# Replacing interface residues in a nanobody against a ribbon-helix-helix protein

The starting design was a nanobody (VHH) modelled with all three of its CDR loops against a ribbon-helix-helix domain-containing protein from Azospirillum agricola. Every structure and outcome here came from computation, not from experiment.

Target sequence, possibly one domain of the protein: MIHLENSAARNAPSSPASPAPADAADLISWPLVVARTIPLDGRHVRLRLETAVWDGLEAIAAEEGRGVRDLCGELDAARPANTPLTSAIRNHVLAHFRNAAQR

Starting binder: QVQLVESGGGLVQAGGSLRLSCAASGRTSGNFISGWFRQAPGKEREFVAVVTKFIGSTDYAHSVKGRFTISRDNAKNTVYLQMNSLKPEDTAVYYCAVLDLLLGGGGFNYWGQGTQVTVSS

Computed backbone of the complex, before any changes:
Amino acid sequence: MIHLENSAARNAPSSPASPAPADAADLISWPLVVARTIPLDGRHVRLRLETAVWDGLEAIAAEEGRGVRDLCGELDAARPANTPLTSAIRNHVLAHFRNAAQR
Amino acid sequence: QVQLVESGGGLVQAGGSLRLSCAASGRTSGNFISGWFRQAPGKEREFVAVVTKFIGSTDYAHSVKGRFTISRDNAKNTVYLQMNSLKPEDTAVYYCAVLDLLLGGGGFNYWGQGTQVTVSS
């Protein structure tokens, strides 16, 4: 997971008198990280990925005429045992658009 | 390398509208997220709006929701910020920025020079 909240935390509007959790939530960093729950092979997997990674994954799935769920399932099945699914997805998106950038 | 050039800033009365443009040039194929930030004198730079390249998903700072609209024209490599119902507190230098996922890191990799927006009461 990239440092999903690190850069924006320095905009710390201090909580005046109440618990800081609400104020800390106002400091949620950019770029936005989005969690989605994807049903895979009889289980549900919650994936936290950068917005740009989700956008790229949707684009790849659309090019292939399939849904993001099906693409995630394929990546889950093909990944090495010690590679988290989020890493497999991120690597796939980066590789896809890296090749496009080199044309 | 991506170069970003903002335009469309200026002086406007409260309640008025402005449209900012950000033209991108250079190696733009990795421009996954485009956004607008702003900085008022004596304040830290703050997020305003963002749009994704492929799906076109948007997000906005709470203070501008309903008044500002971000959009992009991928054929022109240009991102726009339509600012309606402007208030004096919107006075700031507005910066265009791009996140290039291929460069890594969690922040925006390229920034424009900024364009001044001044809203008089």

Residues are numbered sequentially along each chain, not by an antibody scheme.

The binder sat on a largely hydrophobic surface. In CDR1, F32 lay against target A52 and F97, and I33 against target W30, T51 and A52. In CDR3, L101 met target A52, V53 and L94, L102 met target F97 and R98, and L99 rested on target P31. Binder V50 and F108 also leaned on target W30. The polar anchor was target D55, which hydrogen-bonded to T52 and to the backbone of F54 and I55 in CDR2.

Each candidate was made from the running best, initially the starting design, and compared with it.

## F54K + D59T + F108Y

The candidate F54K + D59T + F108Y ranked lower than the starting design and was dropped. Binder F54 had covered target D55, A59 and F97, binder D59 had grazed target L32, and binder F108 had rested on target W30. The variant could not be placed reliably, so its contacts were unknown. Lysine may have been a poor substitute for a ring beside nonpolar residues, but no single replacement could be blamed.

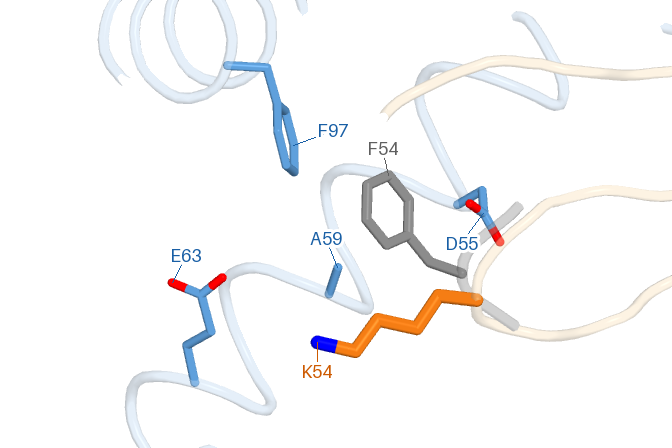
F54K, with the variant laid onto the earlier pose, shows the old side chain in gray, the new one in orange, and target D55, A59, E63 and F97 in blue. In every panel, a dashed line is a polar contact in that particular model; the discussion ignores those that don't recur across predictions.

## S29K + F54Y + L101I

S29K + F54Y + L101I scored about level with the running best and was not kept. Binder K29 lay against target A101, which serine had only brushed, and Y54 preserved the contacts of F54. In a shifted pose, binder I101 retained target A52 and L94 but lost V53. Small gains and losses may have cancelled, or each replacement may have mattered little.

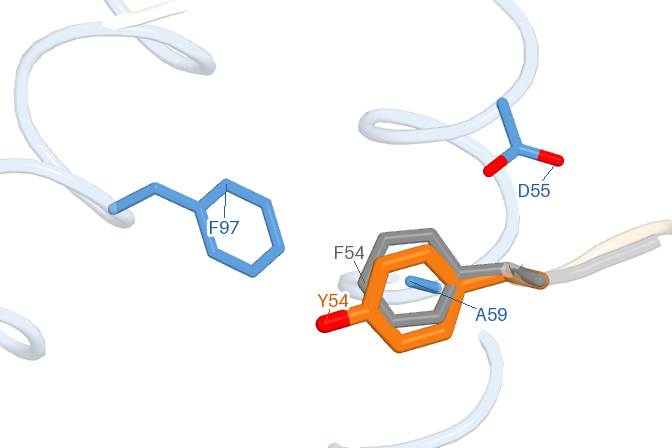
F54Y is shown beside target D55, A59 and F97, with the old binder laid onto the new pose.

## F32Y + F54L + G106N

Together, F32Y + F54L + G106N were predicted to impair binding, and they were discarded. Both binder phenylalanines had contacted target F97, while G106 had skimmed target W30 and P31. No dependable pose emerged for the variant. Adding a hydroxyl to one ring and removing the other could have disturbed the packing around target F97, though the replacements were not separated.

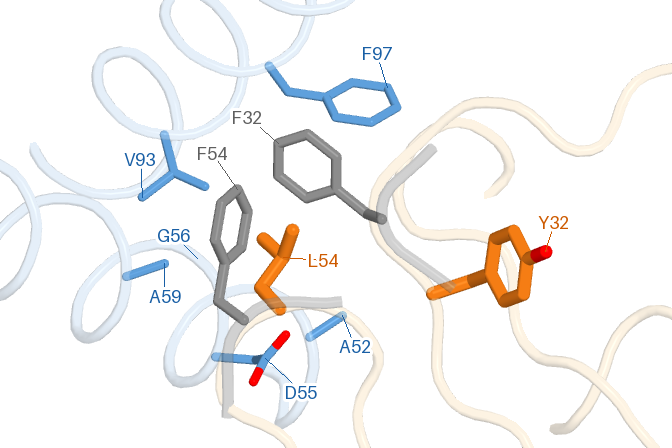
F54L and F32Y appear among target A52, D55, G56, A59, V93 and F97.

## F54Y

On its own, F54Y left predicted binding essentially unchanged, so F54 stayed. The pose moved, but tyrosine kept the backbone hydrogen bond to target D55 and still covered target D55, A59 and F97. The shared ring apparently did the packing, and the added hydroxyl gained no partner.

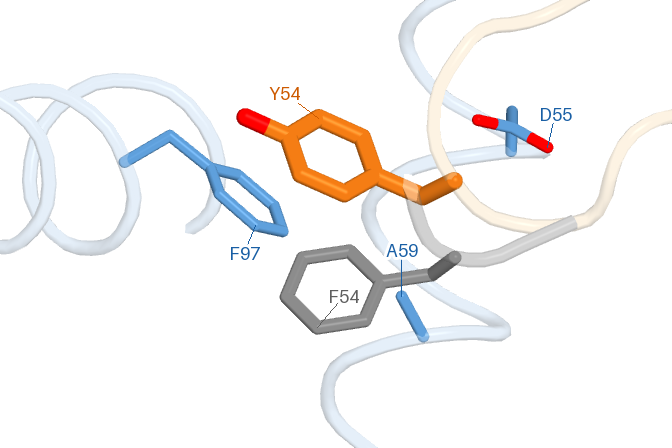
F54Y is drawn with target D55, A59 and F97.

## K53G

K53G was expected to hurt binding and was rejected. Binder K53 had made only glancing contact with target D55, and the variant gave no trustworthy pose, so contacts did not explain the result. One possibility is that glycine, with its greater backbone freedom, loosened the stretch of CDR2 that held target D55.

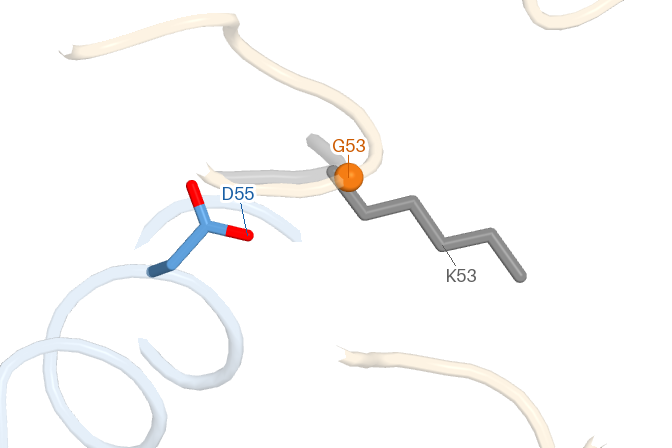
K53G is shown near target D55, with the variant laid onto the earlier pose.

## S29F

With S29F, the candidate ranked alongside the running best and was set aside. The pose shifted, and the ring settled against target A101, where serine had made only marginal contact. As with lysine earlier, more contact with this small side chain brought no evident benefit.

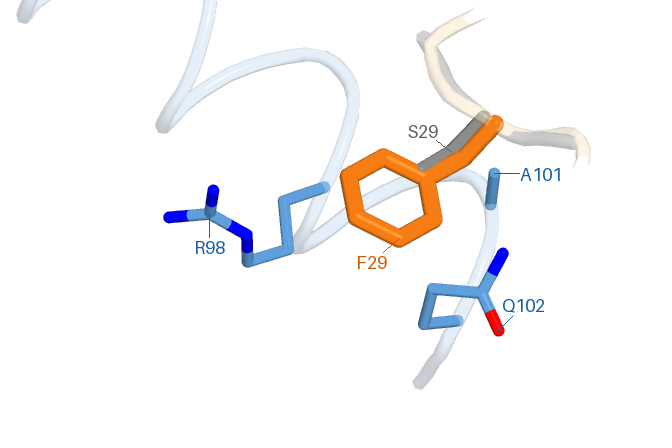
S29F appears beside target R98, A101 and Q102, with the old binder laid onto the new pose.

## F108Y

F108Y alone was predicted neither to boost nor to diminish binding, and was not adopted. Phenylalanine had rested on target W30, whereas tyrosine only skimmed target D26, W30 and L32 in an altered pose. Binder L101 also lost target V53. Since these losses were tolerated, F108Y alone was unlikely to explain the first candidate's decline.

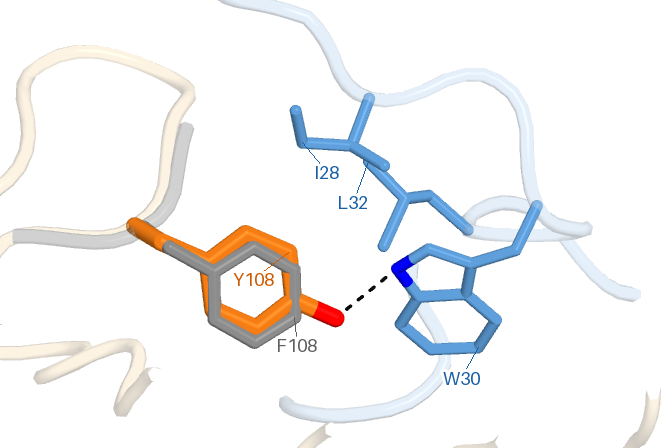
F108Y is shown with target I28, W30 and L32, with the old binder laid onto the new pose.

## S57R

S57R scored above the starting design and became the running best. This CDR2 serine had had no consistent partner, and the arginine ended up close to target R36. Like charges normally repel, so that pairing did not explain the gain. The accompanying change of pose may have improved the fit elsewhere.

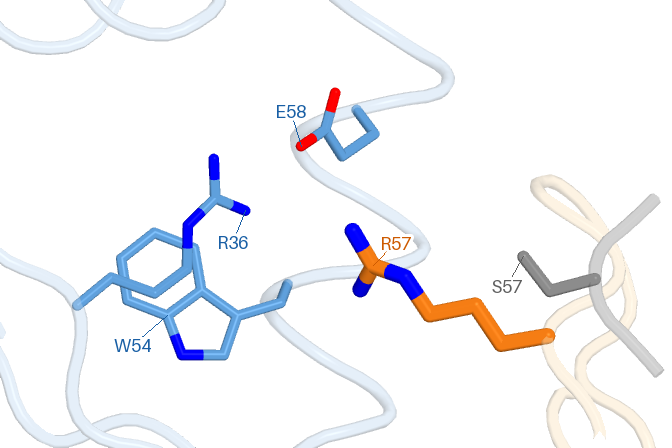
S57R is drawn with target R36, W54 and E58.

## S29F + F32L + I55S

Added to S57R, the combination S29F + F32L + I55S was predicted to improve binding, and all three replacements were carried forward. As the pose adjusted, binder position 29 moved its contact from target A101 to A100. Binder L32 kept target A52 and F97, and binder L101 gained contact with target F97.

Binder S55 gave up isoleucine's packing on target D55 and E58, but kept the backbone hydrogen bond to D55 and added one from its side chain. A small hydroxyl donor suits a carboxylate, which made this a plausible source of the gain, although no candidate isolated it.

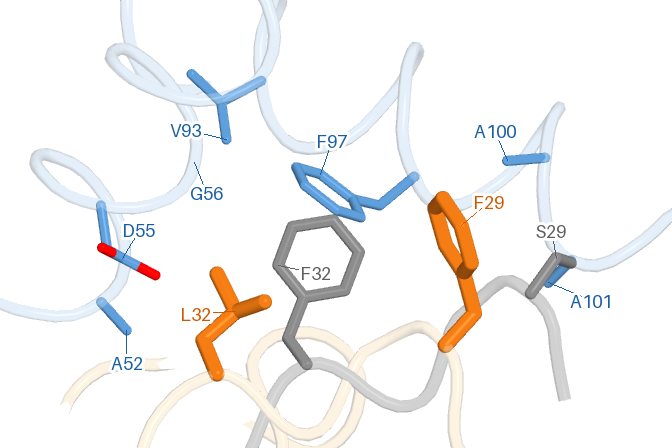
F32L and S29F appear among target A52, D55, G56, V93, F97, A100 and A101.

## L101I

The L101I candidate ranked higher and took over as the running best. Leucine had contacted target A52, L94 and F97. Isoleucine kept these and also reached target V53 in a shifted pose, so branching nearer the backbone seemed to fit this hydrophobic patch better. The same replacement had lost target V53 in an earlier, neutral combination, which suggests that its value depended on the surrounding residues.

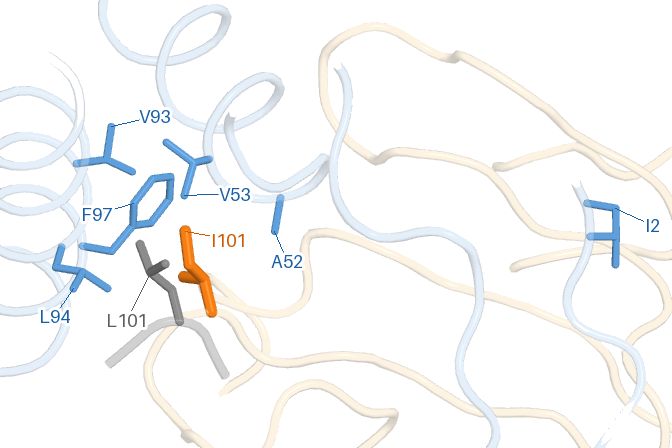
L101I is shown with target I2, A52, V53, V93, L94 and F97.

## G105S

G105S made no appreciable difference to the ranking and was left out. Glycine had lacked a stable contact, while serine lay against target E50 and hydrogen-bonded to it. In the new pose, binder R45 bonded to the backbone of target P19 and binder L99 met target A52, but binder I101 lost target L94. New hydrogen bonds must repay the cost of displacing water, and here they may also have been offset by lost packing.

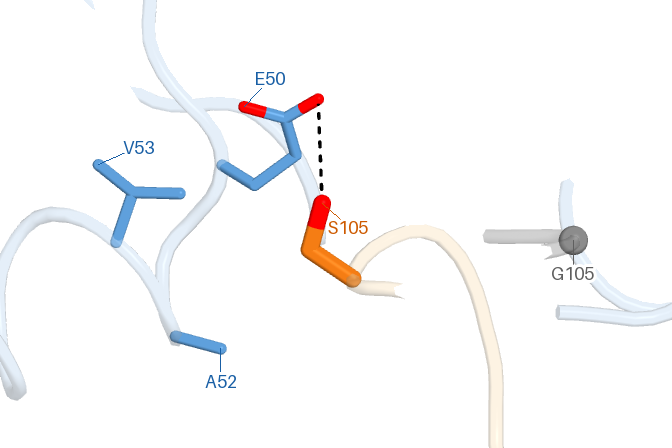
G105S appears near target E50, A52 and V53, with the old binder laid onto the new pose.

## F54Y alongside S55 and R57

Tried in the updated binder, F54Y again scored about even with the running best and was not retained. Despite some movement, either ring covered target D55, A59 and F97, with the backbone bond to D55 intact. The changed neighbors had evidently created no use for the hydroxyl.

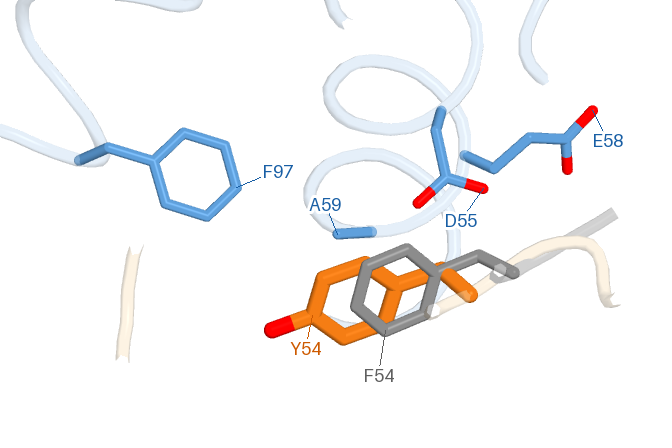
F54Y is drawn beside target D55, E58, A59 and F97.

## N109Q

N109Q was expected neither to help nor to hurt, and the running best stood. The pose shifted, but neither amide made a lasting contact with the target, which was consistent with the extra length having little effect.

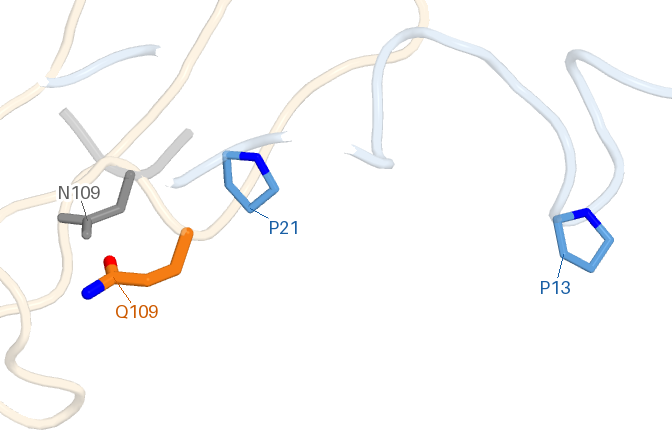
N109Q is shown with target P13 and P21.

## F29Y + G106M + N109R

F29Y + G106M + N109R was predicted to boost binding and became the running best. Binder F29 had rested on target A100 and A101. In the shifted pose, Y29 lay against target F97 and A100 and hydrogen-bonded to target E63 and H96. Tyrosine can pack with its ring while donating and accepting through its hydroxyl, and here, unlike at binder position 54, it found polar partners.

Binder M106 lay across target L32 and V33, where glycine had merely brushed L32. Binder R109 only grazed target R10. The contacts pointed toward Y29 and M106, but this candidate could not divide the credit.

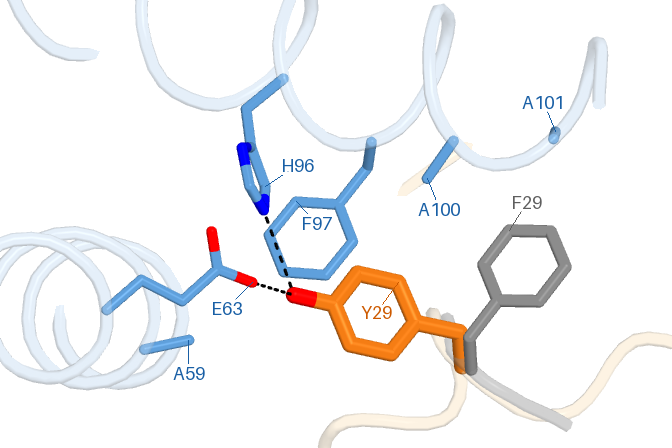
F29Y appears among target A59, E63, H96, F97, A100 and A101.

## G30N

The ranking hardly moved with G30N, so glycine remained. Asparagine made fuller contact with target F97, which glycine had scarcely reached. Several binder residues already surrounded that ring, and a polar amide probably had little to add.

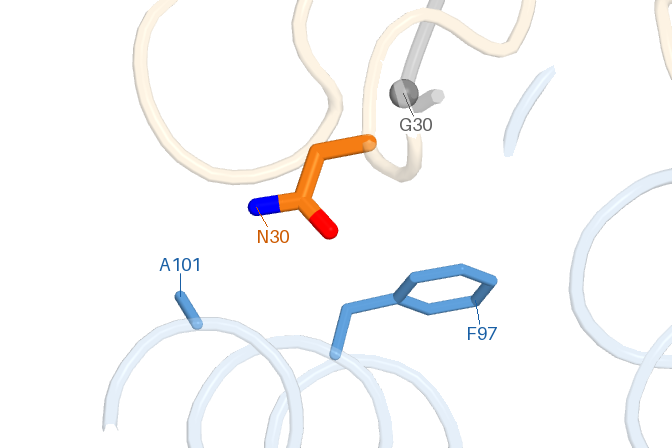
G30N is drawn with target F97 and A101.

## M106G

The reversal M106G scored far below the running best, and methionine was kept. Packing on target L32 and V33 gave way to faint contact with target A25 and L32. The pose also changed, and binder Y29 lost its hydrogen bonds to target E63 and H96 along with its contact with F97. Binder F37, F47 and V50 picked up target A24, L27 and I28, respectively, without making up the loss.

This single replacement showed that the prediction depended heavily on M106 in this background. Its long nonpolar side chain probably both covered a hydrophobic patch and held the binder where Y29 could reach its partners.

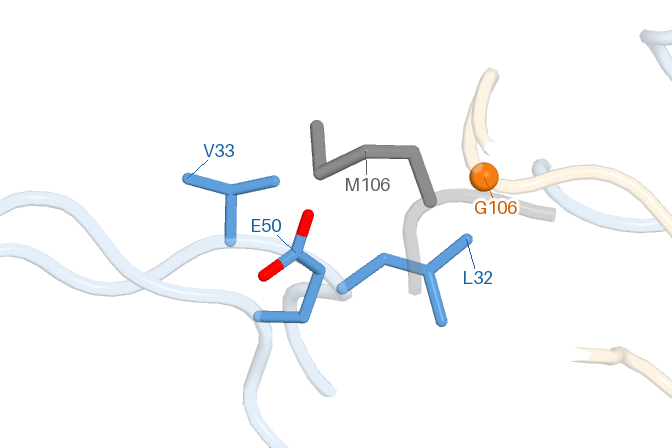
M106G is shown beside target L32, V33 and E50.

## L99I

L99I ranked about the same as the running best and was passed over. A slight contact with target A52 became a slight contact with target L32 as the pose moved. Unlike binder position 101, this site was only loosely engaged, which may be why the same change in branching mattered little.

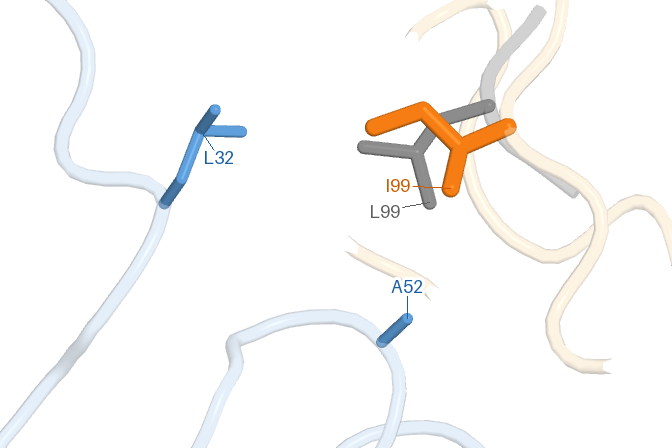
L99I appears with target L32 and A52.

## G107M

Predicted binding held steady with G107M, which was not carried forward. Neither residue engaged the target consistently, although binder M106 gained target V53 in the adjusted pose. Methionine's value next door thus seemed to come from its placement, not from a generally more hydrophobic loop.

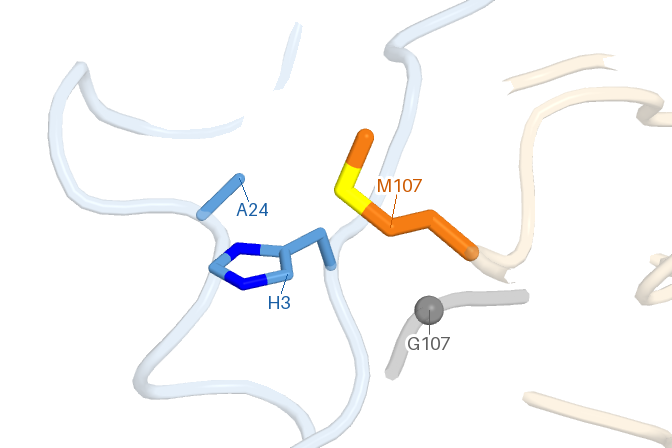
G107M is drawn with target H3 and A24.

## The final design

The overall best was the candidate that introduced F29Y + G106M + N109R. Relative to the start, it carried S29Y + F32L + I55S + S57R + L101I + G106M + N109R. It ranked far higher than the starting design, and its interface was predicted with confidence.

Final sequence: QVQLVESGGGLVQAGGSLRLSCAASGRTYGNLISGWFRQAPGKEREFVAVVTKFSGRTDYAHSVKGRFTISRDNAKNTVYLQMNSLKPEDTAVYYCAVLDILLGGMGFRYWGQGTQVTVSS

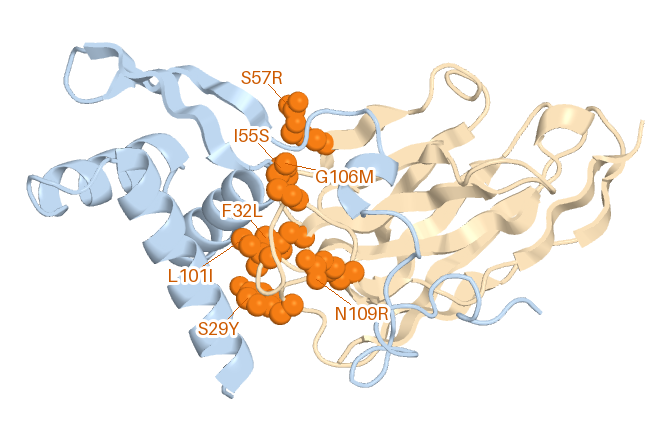
The whole final complex shows the target in pale blue, the binder in pale orange, and the side chains that differ from the start as orange spheres.

## What this target wants from a binder

The predictions favored broad hydrophobic coverage around a polar anchor at target D55. Binder T52, the backbone of positions 53 to 55 and a small hydroxyl side chain at 55 held that aspartate. Binder L32, I101 and L102, with either phenylalanine or tyrosine at 54, surrounded target F97, and isoleucine at 101 also reached target V53. Binder I33, F47 and V50 covered target W30.

The best-ranked design also used a long nonpolar side chain at binder position 106, against target L32 and V33, and a tyrosine at binder position 29, bonded to target E63 and H96. Arginine was favored at binder position 57, for reasons its contacts did not reveal.

The predictions argued against glycine at binder position 53 and, most strongly, at 106. They also suggested keeping a ring at binder position 54, although it was removed only in combination with other replacements. The single replacements tried at binder positions 30, 99, 105, 107, 108 and 109 offered no predicted advantage, even when they added contacts.